# Fitting a minibinder to the surface of HPr

The surface covered on the target, the phosphocarrier protein HPr from Leptotrichiaceae, was largely helical, with exposed hydrophobic side chains among serines and lysines. A minibinder of 68 residues lay against it.

Target sequence: MSKTVTIINETGIHTRPGSVIVKKAKEFKEDGTQIMLSYNGKEAKADSLVKILSLGIKKDAEVIVSAEGPSAEKAIEEMAELLSTLVD

Starting binder sequence: SKMATLRRMKRMAAQMLGRMRQLLPGDEVRDAKREFEELMREFMAGDRAKYRKIAGMFETAAHNFMFG

Here is the predicted structure of the unmutated complex.
Amino acid sequence: MSKTVTIINETGIHTRPGSVIVKKAKEFKEDGTQIMLSYNGKEAKADSLVKILSLGIKKDAEVIVSAEGPSAEKAIEEMAELLSTLVD
Amino acid sequence: SKMATLRRMKRMAAQMLGRMRQLLPGDEVRDAKREFEELMREFMAGDRAKYRKIAGMFETAAHNFMFG
């Protein structure tokens, strides 16, 4: 199960937005739910800031959000909403 | 060479960590430091395809960090 979102942030996903993503992912990690972000054939766990930054996500990037675990559907919905509305 | 690349990766990690200390809580900086160290170990242990991929991940992360 997955959802595709478009990044509208002018500077893409850099350190501050990356930290926000990590914090959201850690909320779900407590019950064993893991979120993955995929871009350009590369994948990163959403709780890893270093891996997120390595994806090179820029403005207008189409990012695939997927998740596994007890709260996967909710995690996908909340992460997708976060990513689609994230600005600076 | 592989060793020259590793040395450059260590410099990039140090620069990123220095700036992360200005922007992020200490536990996030410590987690990032651990992740950098794990990636460098995988770089040294990996075959040619894997070490090139890991080096590229470092360069992309450093580039994105410098713009953030």

Every structure and outcome here reflects a prediction model's view of the interface, not a lab result.

At the start, binder helix 2 supplied acidic side chains: E28 hydrogen-bonded to target S19, D31 formed a salt bridge with target K26, and E35 hydrogen-bonded to target S48 and the backbone of target V50. On helix 3, M57, T60 and A61 gathered around target S54, while L23, L24 and F65 converged on target T15.

Each variant was made from the working design, meaning the best binder so far, and compared with it. Residues belong to the binder unless marked as the target's.

## The binder's C-terminal end

Computationally, the binder carrying H63F+G68N bound comparably to the starting design. H63, on helix 3, had no steady partner, and phenylalanine there only grazed target K58. In the terminal loop, G68 had brushed target H14, and asparagine brushed target T11 as well. Such glancing contacts probably buried little surface, and the pair was set aside.

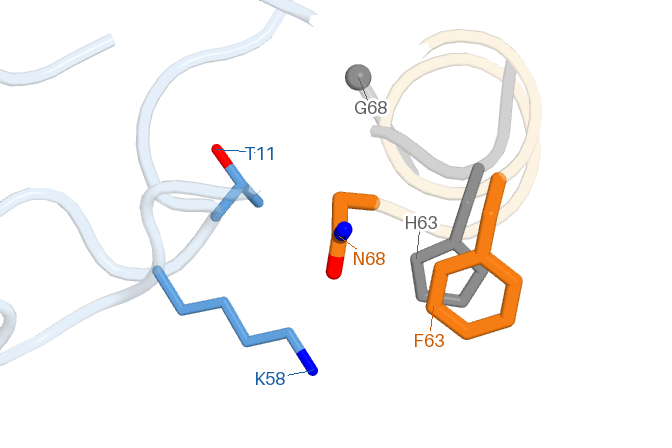
H63F+G68N near target T11 and K58, with the old binder laid onto the new pose, old side chains in gray, new ones in orange and target residues in blue. Dashes in these pictures mark polar contacts in a single prediction; the description keeps to bonds found in a majority of the models.

## Helix 2 and the loop before it

L24Y+E35Y appeared to impair predicted binding. Loop residue L24 had rested on target T15, and E35 had nestled against target S48 and V50. The variant could not be placed on the target with confidence, so its new contacts were unknown. Either tyrosine could have been responsible, and neither was kept.

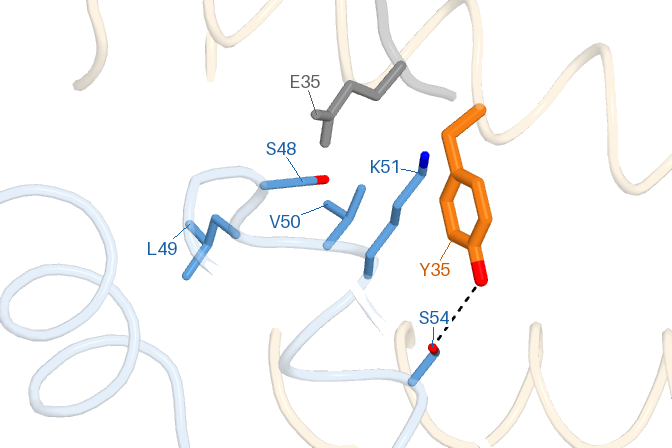
E35Y beside target S48, L49, V50, K51 and S54.

Engineered into the working design, E35Y+T60H loosened modelled binding. T60 had lain against target S54, and again no reliable arrangement of the complex emerged. The recurrence of E35Y cast suspicion on it, since a bulky phenol cannot reproduce a carboxylate's hydrogen-bonding geometry, but the histidine may also have contributed.

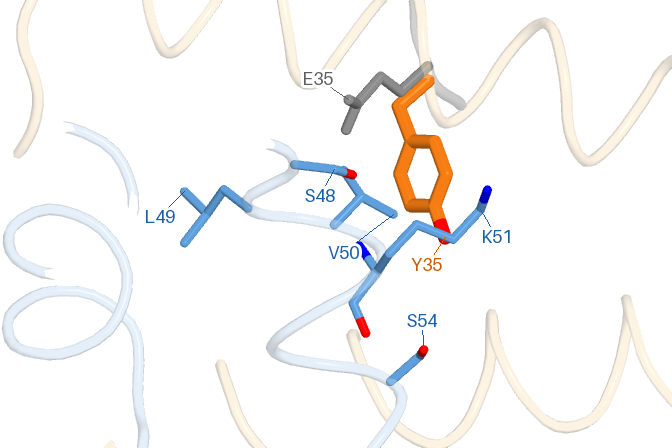
E35Y near target S48, L49, V50, K51 and S54, with the variant laid onto the earlier design's pose.

Grafting E35I alone onto the working design weakened its predicted grip. This variant also lacked a dependable binding position. Isoleucine might seem a natural neighbor for target V50, but its side chain cannot accept hydrogen bonds from that residue's backbone or from target S48. The site apparently needed those polar interactions, and E35 stayed.

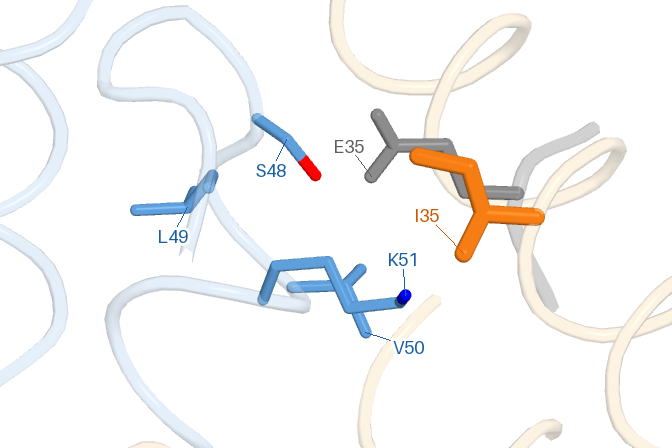
E35I with target S48, L49, V50 and K51.

Predicted engagement of the target by the D27H variant persisted essentially unchanged. Neither aspartate nor histidine at this helix 2 position made a lasting target contact. Unlike E35, this acidic residue had no partner to lose, which probably explained the tolerance. The starting sequence remained the working design.

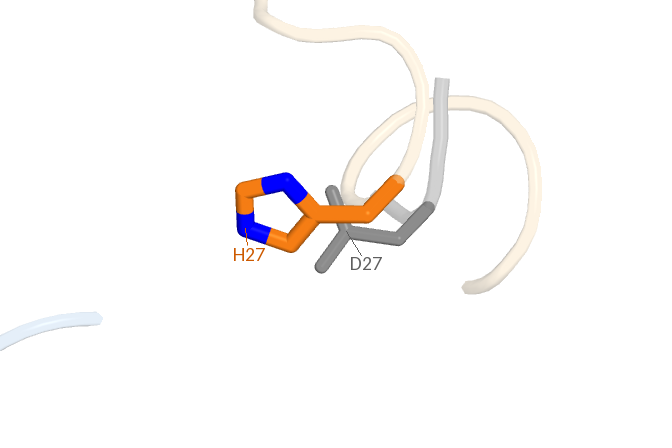
D27H, with no target residue close enough to be drawn.

## Around target H14, T15 and the hydrophobic patch

In the computed comparison, A61G+F65L bound about as well as the working design. A61 had packed against target L53 and S54, which glycine only skimmed. Farther along helix 3, leucine kept the phenylalanine's contact with target T15 and also reached target L53. A loss and a gain may have cancelled, and the pair was not adopted.

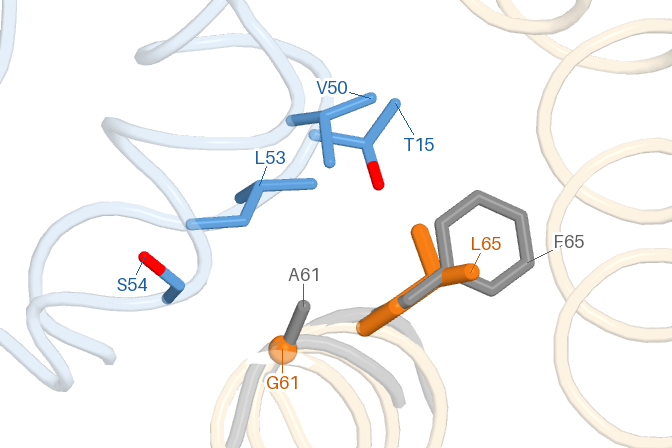
A61G+F65L facing target T15, V50, L53 and S54.

F36L+G68N appeared to improve predicted binding, and this variant became the working design. On helix 2, leucine sat against target V50 as phenylalanine had. N68 settled onto target H14 and hydrogen-bonded to it through the binder's backbone, where glycine had made only a faint contact. A better seated tail was a plausible cause, but G68N had brought no gain alongside H63F, so neither mutation could take sole credit.

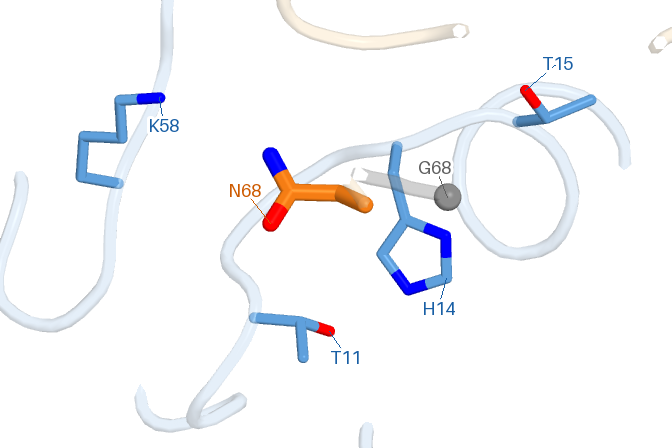
G68N among target T11, H14, T15 and K58.

Introduced into this new working design, F65V greatly tightened predicted binding and was carried forward. F65 had by then been pressing on target T15, L49 and L53, whereas valine only lightly touched target T15 and L53. Meanwhile, E35 gained a hydrogen bond to the backbone of target L49. The large ring may have propped the proteins apart, with the compact valine letting helix 2 sit better. Less contact at one position can suit the whole interface.

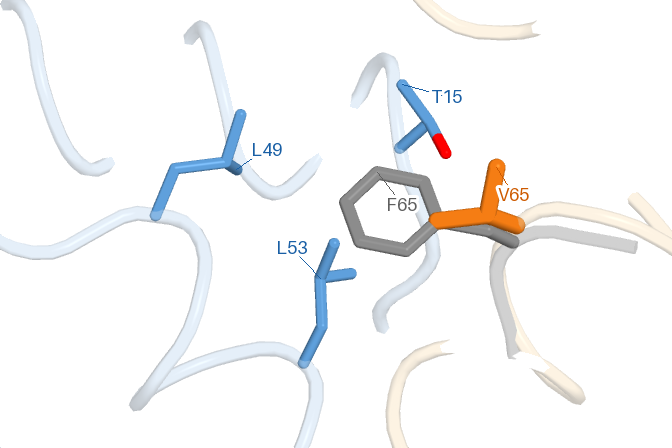
F65V opposite target T15, L49 and L53.

Grafting M20I+V65A onto the working design loosened its modelled grip. M20, on helix 1, had packed against target L49, but the shorter, branched isoleucine merely grazed target L49 and T15. Alanine retained valine's light contacts. New packing elsewhere, of L24 on target S19, L39 on target K51 and N64 on target L53, did not compensate. Methionine's reach may have mattered, or alanine may have been too small.

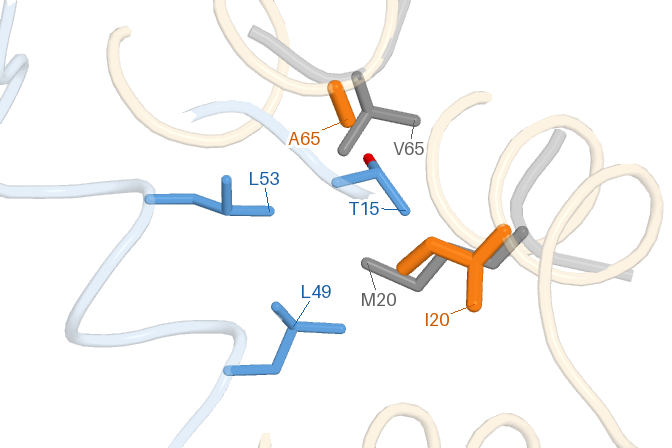
M20I+V65A around target T15, L49 and L53.

## Facing target K23, V50 and S54

Computed engagement by the E28S+L39W variant waned sharply. In the working design, E28 hydrogen-bonded to target S19 and formed a salt bridge with target K23, and the short, neutral serine did neither. Farther along helix 2, tryptophan packed against target V50, K51 and S54, where L39 had made only slight contact. E35, however, lost its packing on target V50 and its bonds to the target backbone at L49 and V50, perhaps because the large ring displaced it.

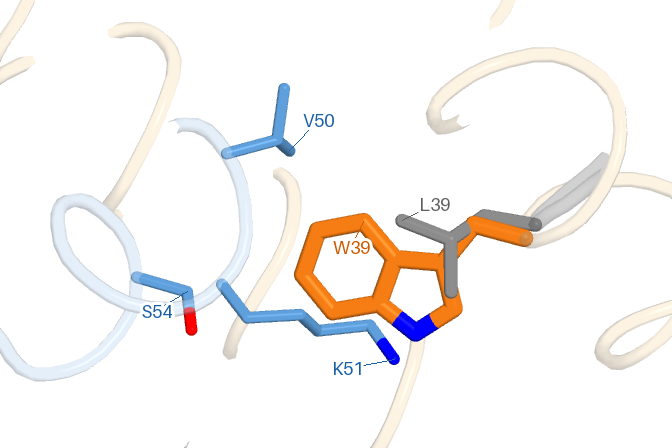
L39W alongside target V50, K51 and S54.

Computationally, E28I+L39I bound unfavorably compared with the working design. I28 leaned on target K23 but could neither pair with its charge nor hydrogen-bond to target S19. I39 packed more fully than leucine against target V50 and K51, and L24 and N64 gained packing too, yet E35 lost its bond to the target L49 backbone. Added nonpolar contact seemed a poor exchange for these polar links.

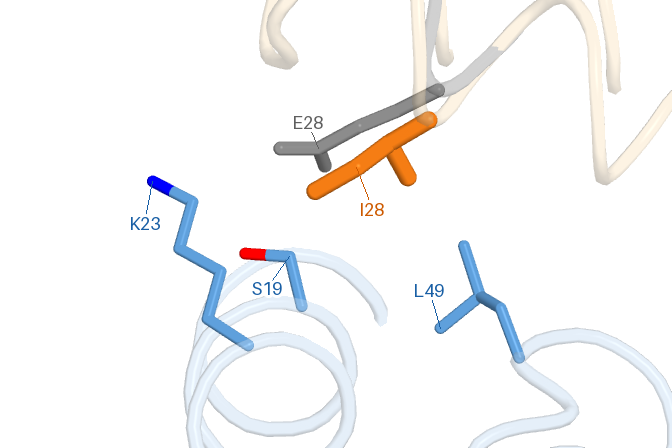
E28I near target S19, K23 and L49.

L36A appeared to impair binding in the model. Leucine had covered target V50 from helix 2, while alanine made no consistent target contact. As a lone mutation, this pointed to a need for a side chain long enough to shield the target's valine from water. L36 was retained.

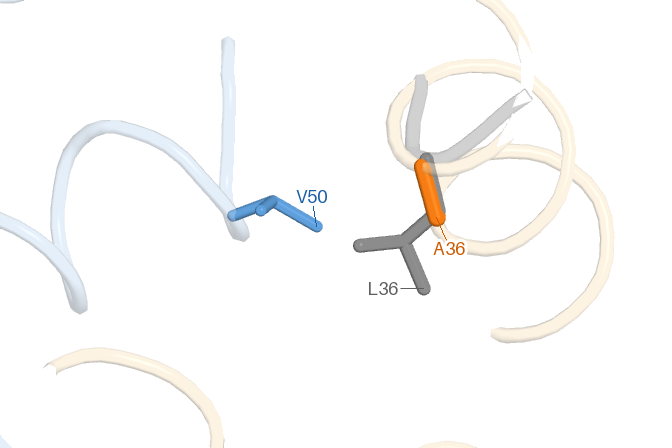
L36A across from target V50.

Built into the working design, E28S+A61N greatly loosened predicted binding. Serine again gave up the links to target S19 and K23. Where A61 had simply rested on target L53 and S54, asparagine packed against target V50 and L53 and hydrogen-bonded to target S54 and the target V50 backbone. Yet both M20 and E35 lost their hold on target L49. Crowding at position 61 may have compounded the loss of glutamate, though the effects were not separated.

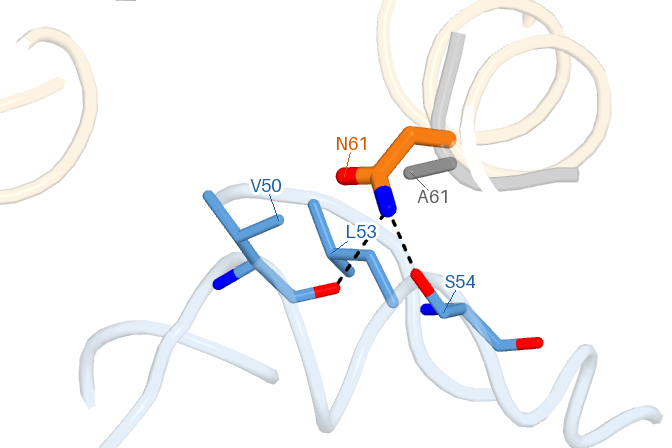
A61N with target V50, L53 and S54.

## Along helix 3 and neighboring helix 2

Grafting A45P+N64V onto the working design left its predicted grip about the same. Position 45, on helix 2, had no steady target contact as either residue. On helix 3, N64 had hydrogen-bonded to the backbone of target L53, and valine instead lay against target H14. This looked like an even trade of a polar bond for packing, and the pair was not kept.

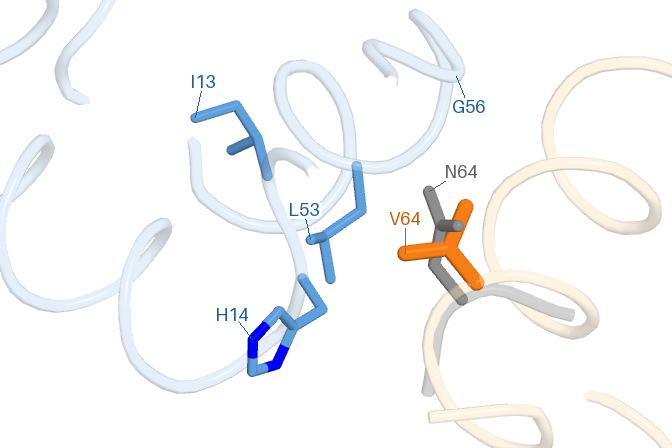
N64V amid target I13, H14, L53 and G56.

Modelled engagement by the N64I variant likewise held roughly steady. Isoleucine surrendered the same hydrogen bond and packed against target H14, L53 and G56. Position 64 thus seemed to accept a branched hydrophobic residue in place of a polar one, as position 35 had not. The working design was unchanged.

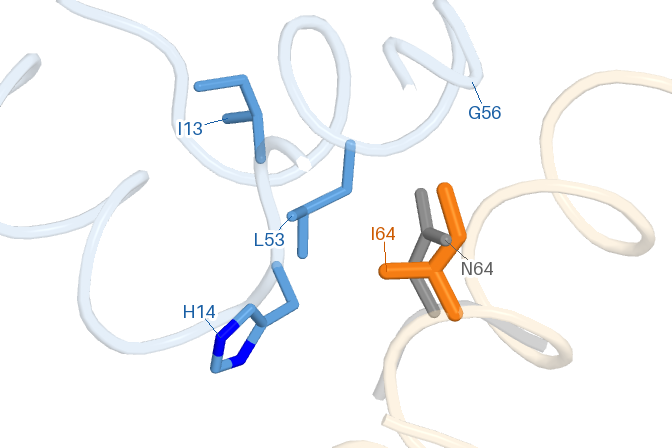
N64I beside target I13, H14, L53 and G56.

By computation, the binder carrying A32M+A61I bound far less favorably than the working design. On helix 2, methionine packed against target V50, which A32 had scarcely reached, and I61 met target L53 and S54 just as alanine had. E35, however, lost its hydrogen bonds to the target backbone at L49 and V50. Extra bulk at either position, or both, probably wedged the surfaces out of their close fit.

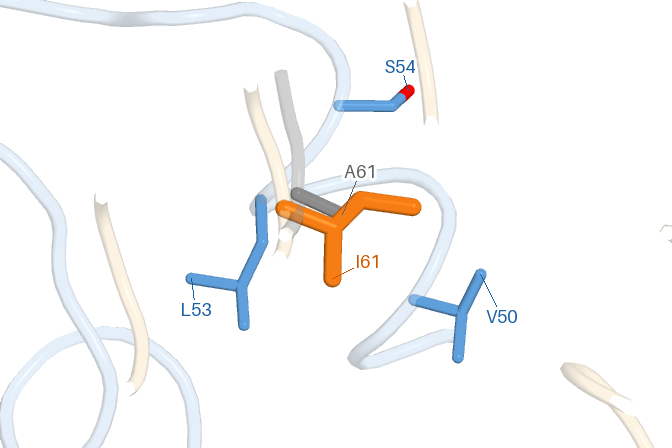
A61I facing target V50, L53 and S54.

M57N+V65S appeared to weaken predicted binding. M57 had stretched across target K51 and S54, whereas asparagine hydrogen-bonded to target K42. S65 replaced valine's light contacts with a bond from its own backbone to target T15. Although L39, N64 and F67 gained packing, E35 lost its bond to the target L49 backbone. Polar side chains are costly to remove from water, which may have made one or both unsuitable on this face of helix 3.

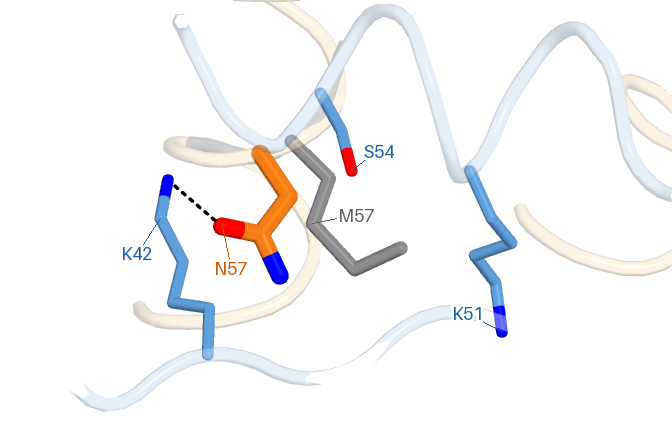
M57N near target K42, K51 and S54.

Engineered into the working design, Y51R+N64V tightened predicted binding, and both mutations were kept. Valine again exchanged the bond to the target L53 backbone for packing on target H14. Binder position 51, on helix 3, had no stable target contact as tyrosine or arginine. Since N64V had been neutral alongside A45P, Y51R may have contributed, but it was never tested alone and the contacts did not explain the gain.

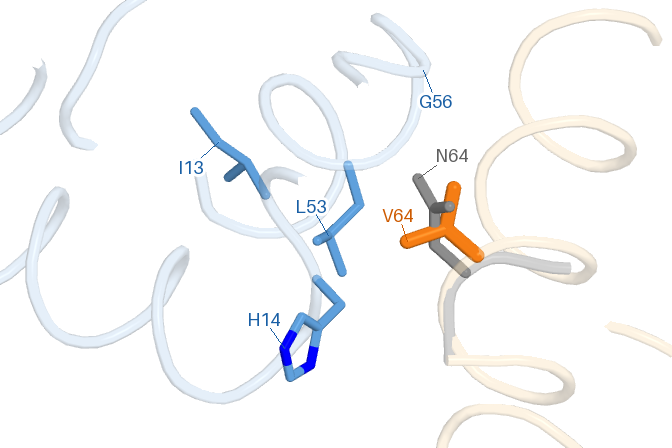
N64V with target I13, H14, L53 and G56.

## The interface as a whole

The best design overall carried F36L+Y51R+N64V+F65V+G68N. It was predicted to bind far better than the start, with a confidently modelled interface.

Final binder sequence: SKMATLRRMKRMAAQMLGRMRQLLPGDEVRDAKRELEELMREFMAGDRAKRRKIAGMFETAAHVVMFN

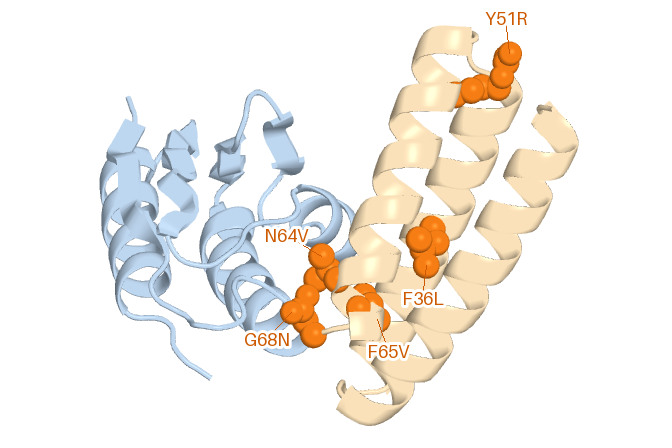
The whole final complex, with the target in pale blue, the binder in pale orange and side chains that differ from the start as orange spheres.

The predictions favored a binder anchored by glutamate at position 35, hydrogen-bonded to target S48 and the target backbone at L49 and V50. They also favored keeping E28 opposite target S19 and K23, although it was only replaced in pairs. D31, never varied, supplied a salt bridge to target K26.

Around these charges, the preferred packing came from small or medium, mostly nonpolar side chains: M20 on target L49, L23 and L24 on target T15, L36 on target V50, and M57, T60 and the small A61 around target S54. The clearest single gain came from valine in place of phenylalanine at position 65. V64 and N68 covered target H14, with position 64 tolerating several residues.

The predictions disfavored replacing E35 or trimming L36 to alanine. They also went against paired mutations that removed the charge of E28, enlarged A61, or made positions 57 and 65 polar. Several of those variants gained local contacts while E35 lost some or all of its hold on the target backbone, so the modelled interface favored preserving that polar anchor over adding bulk around it.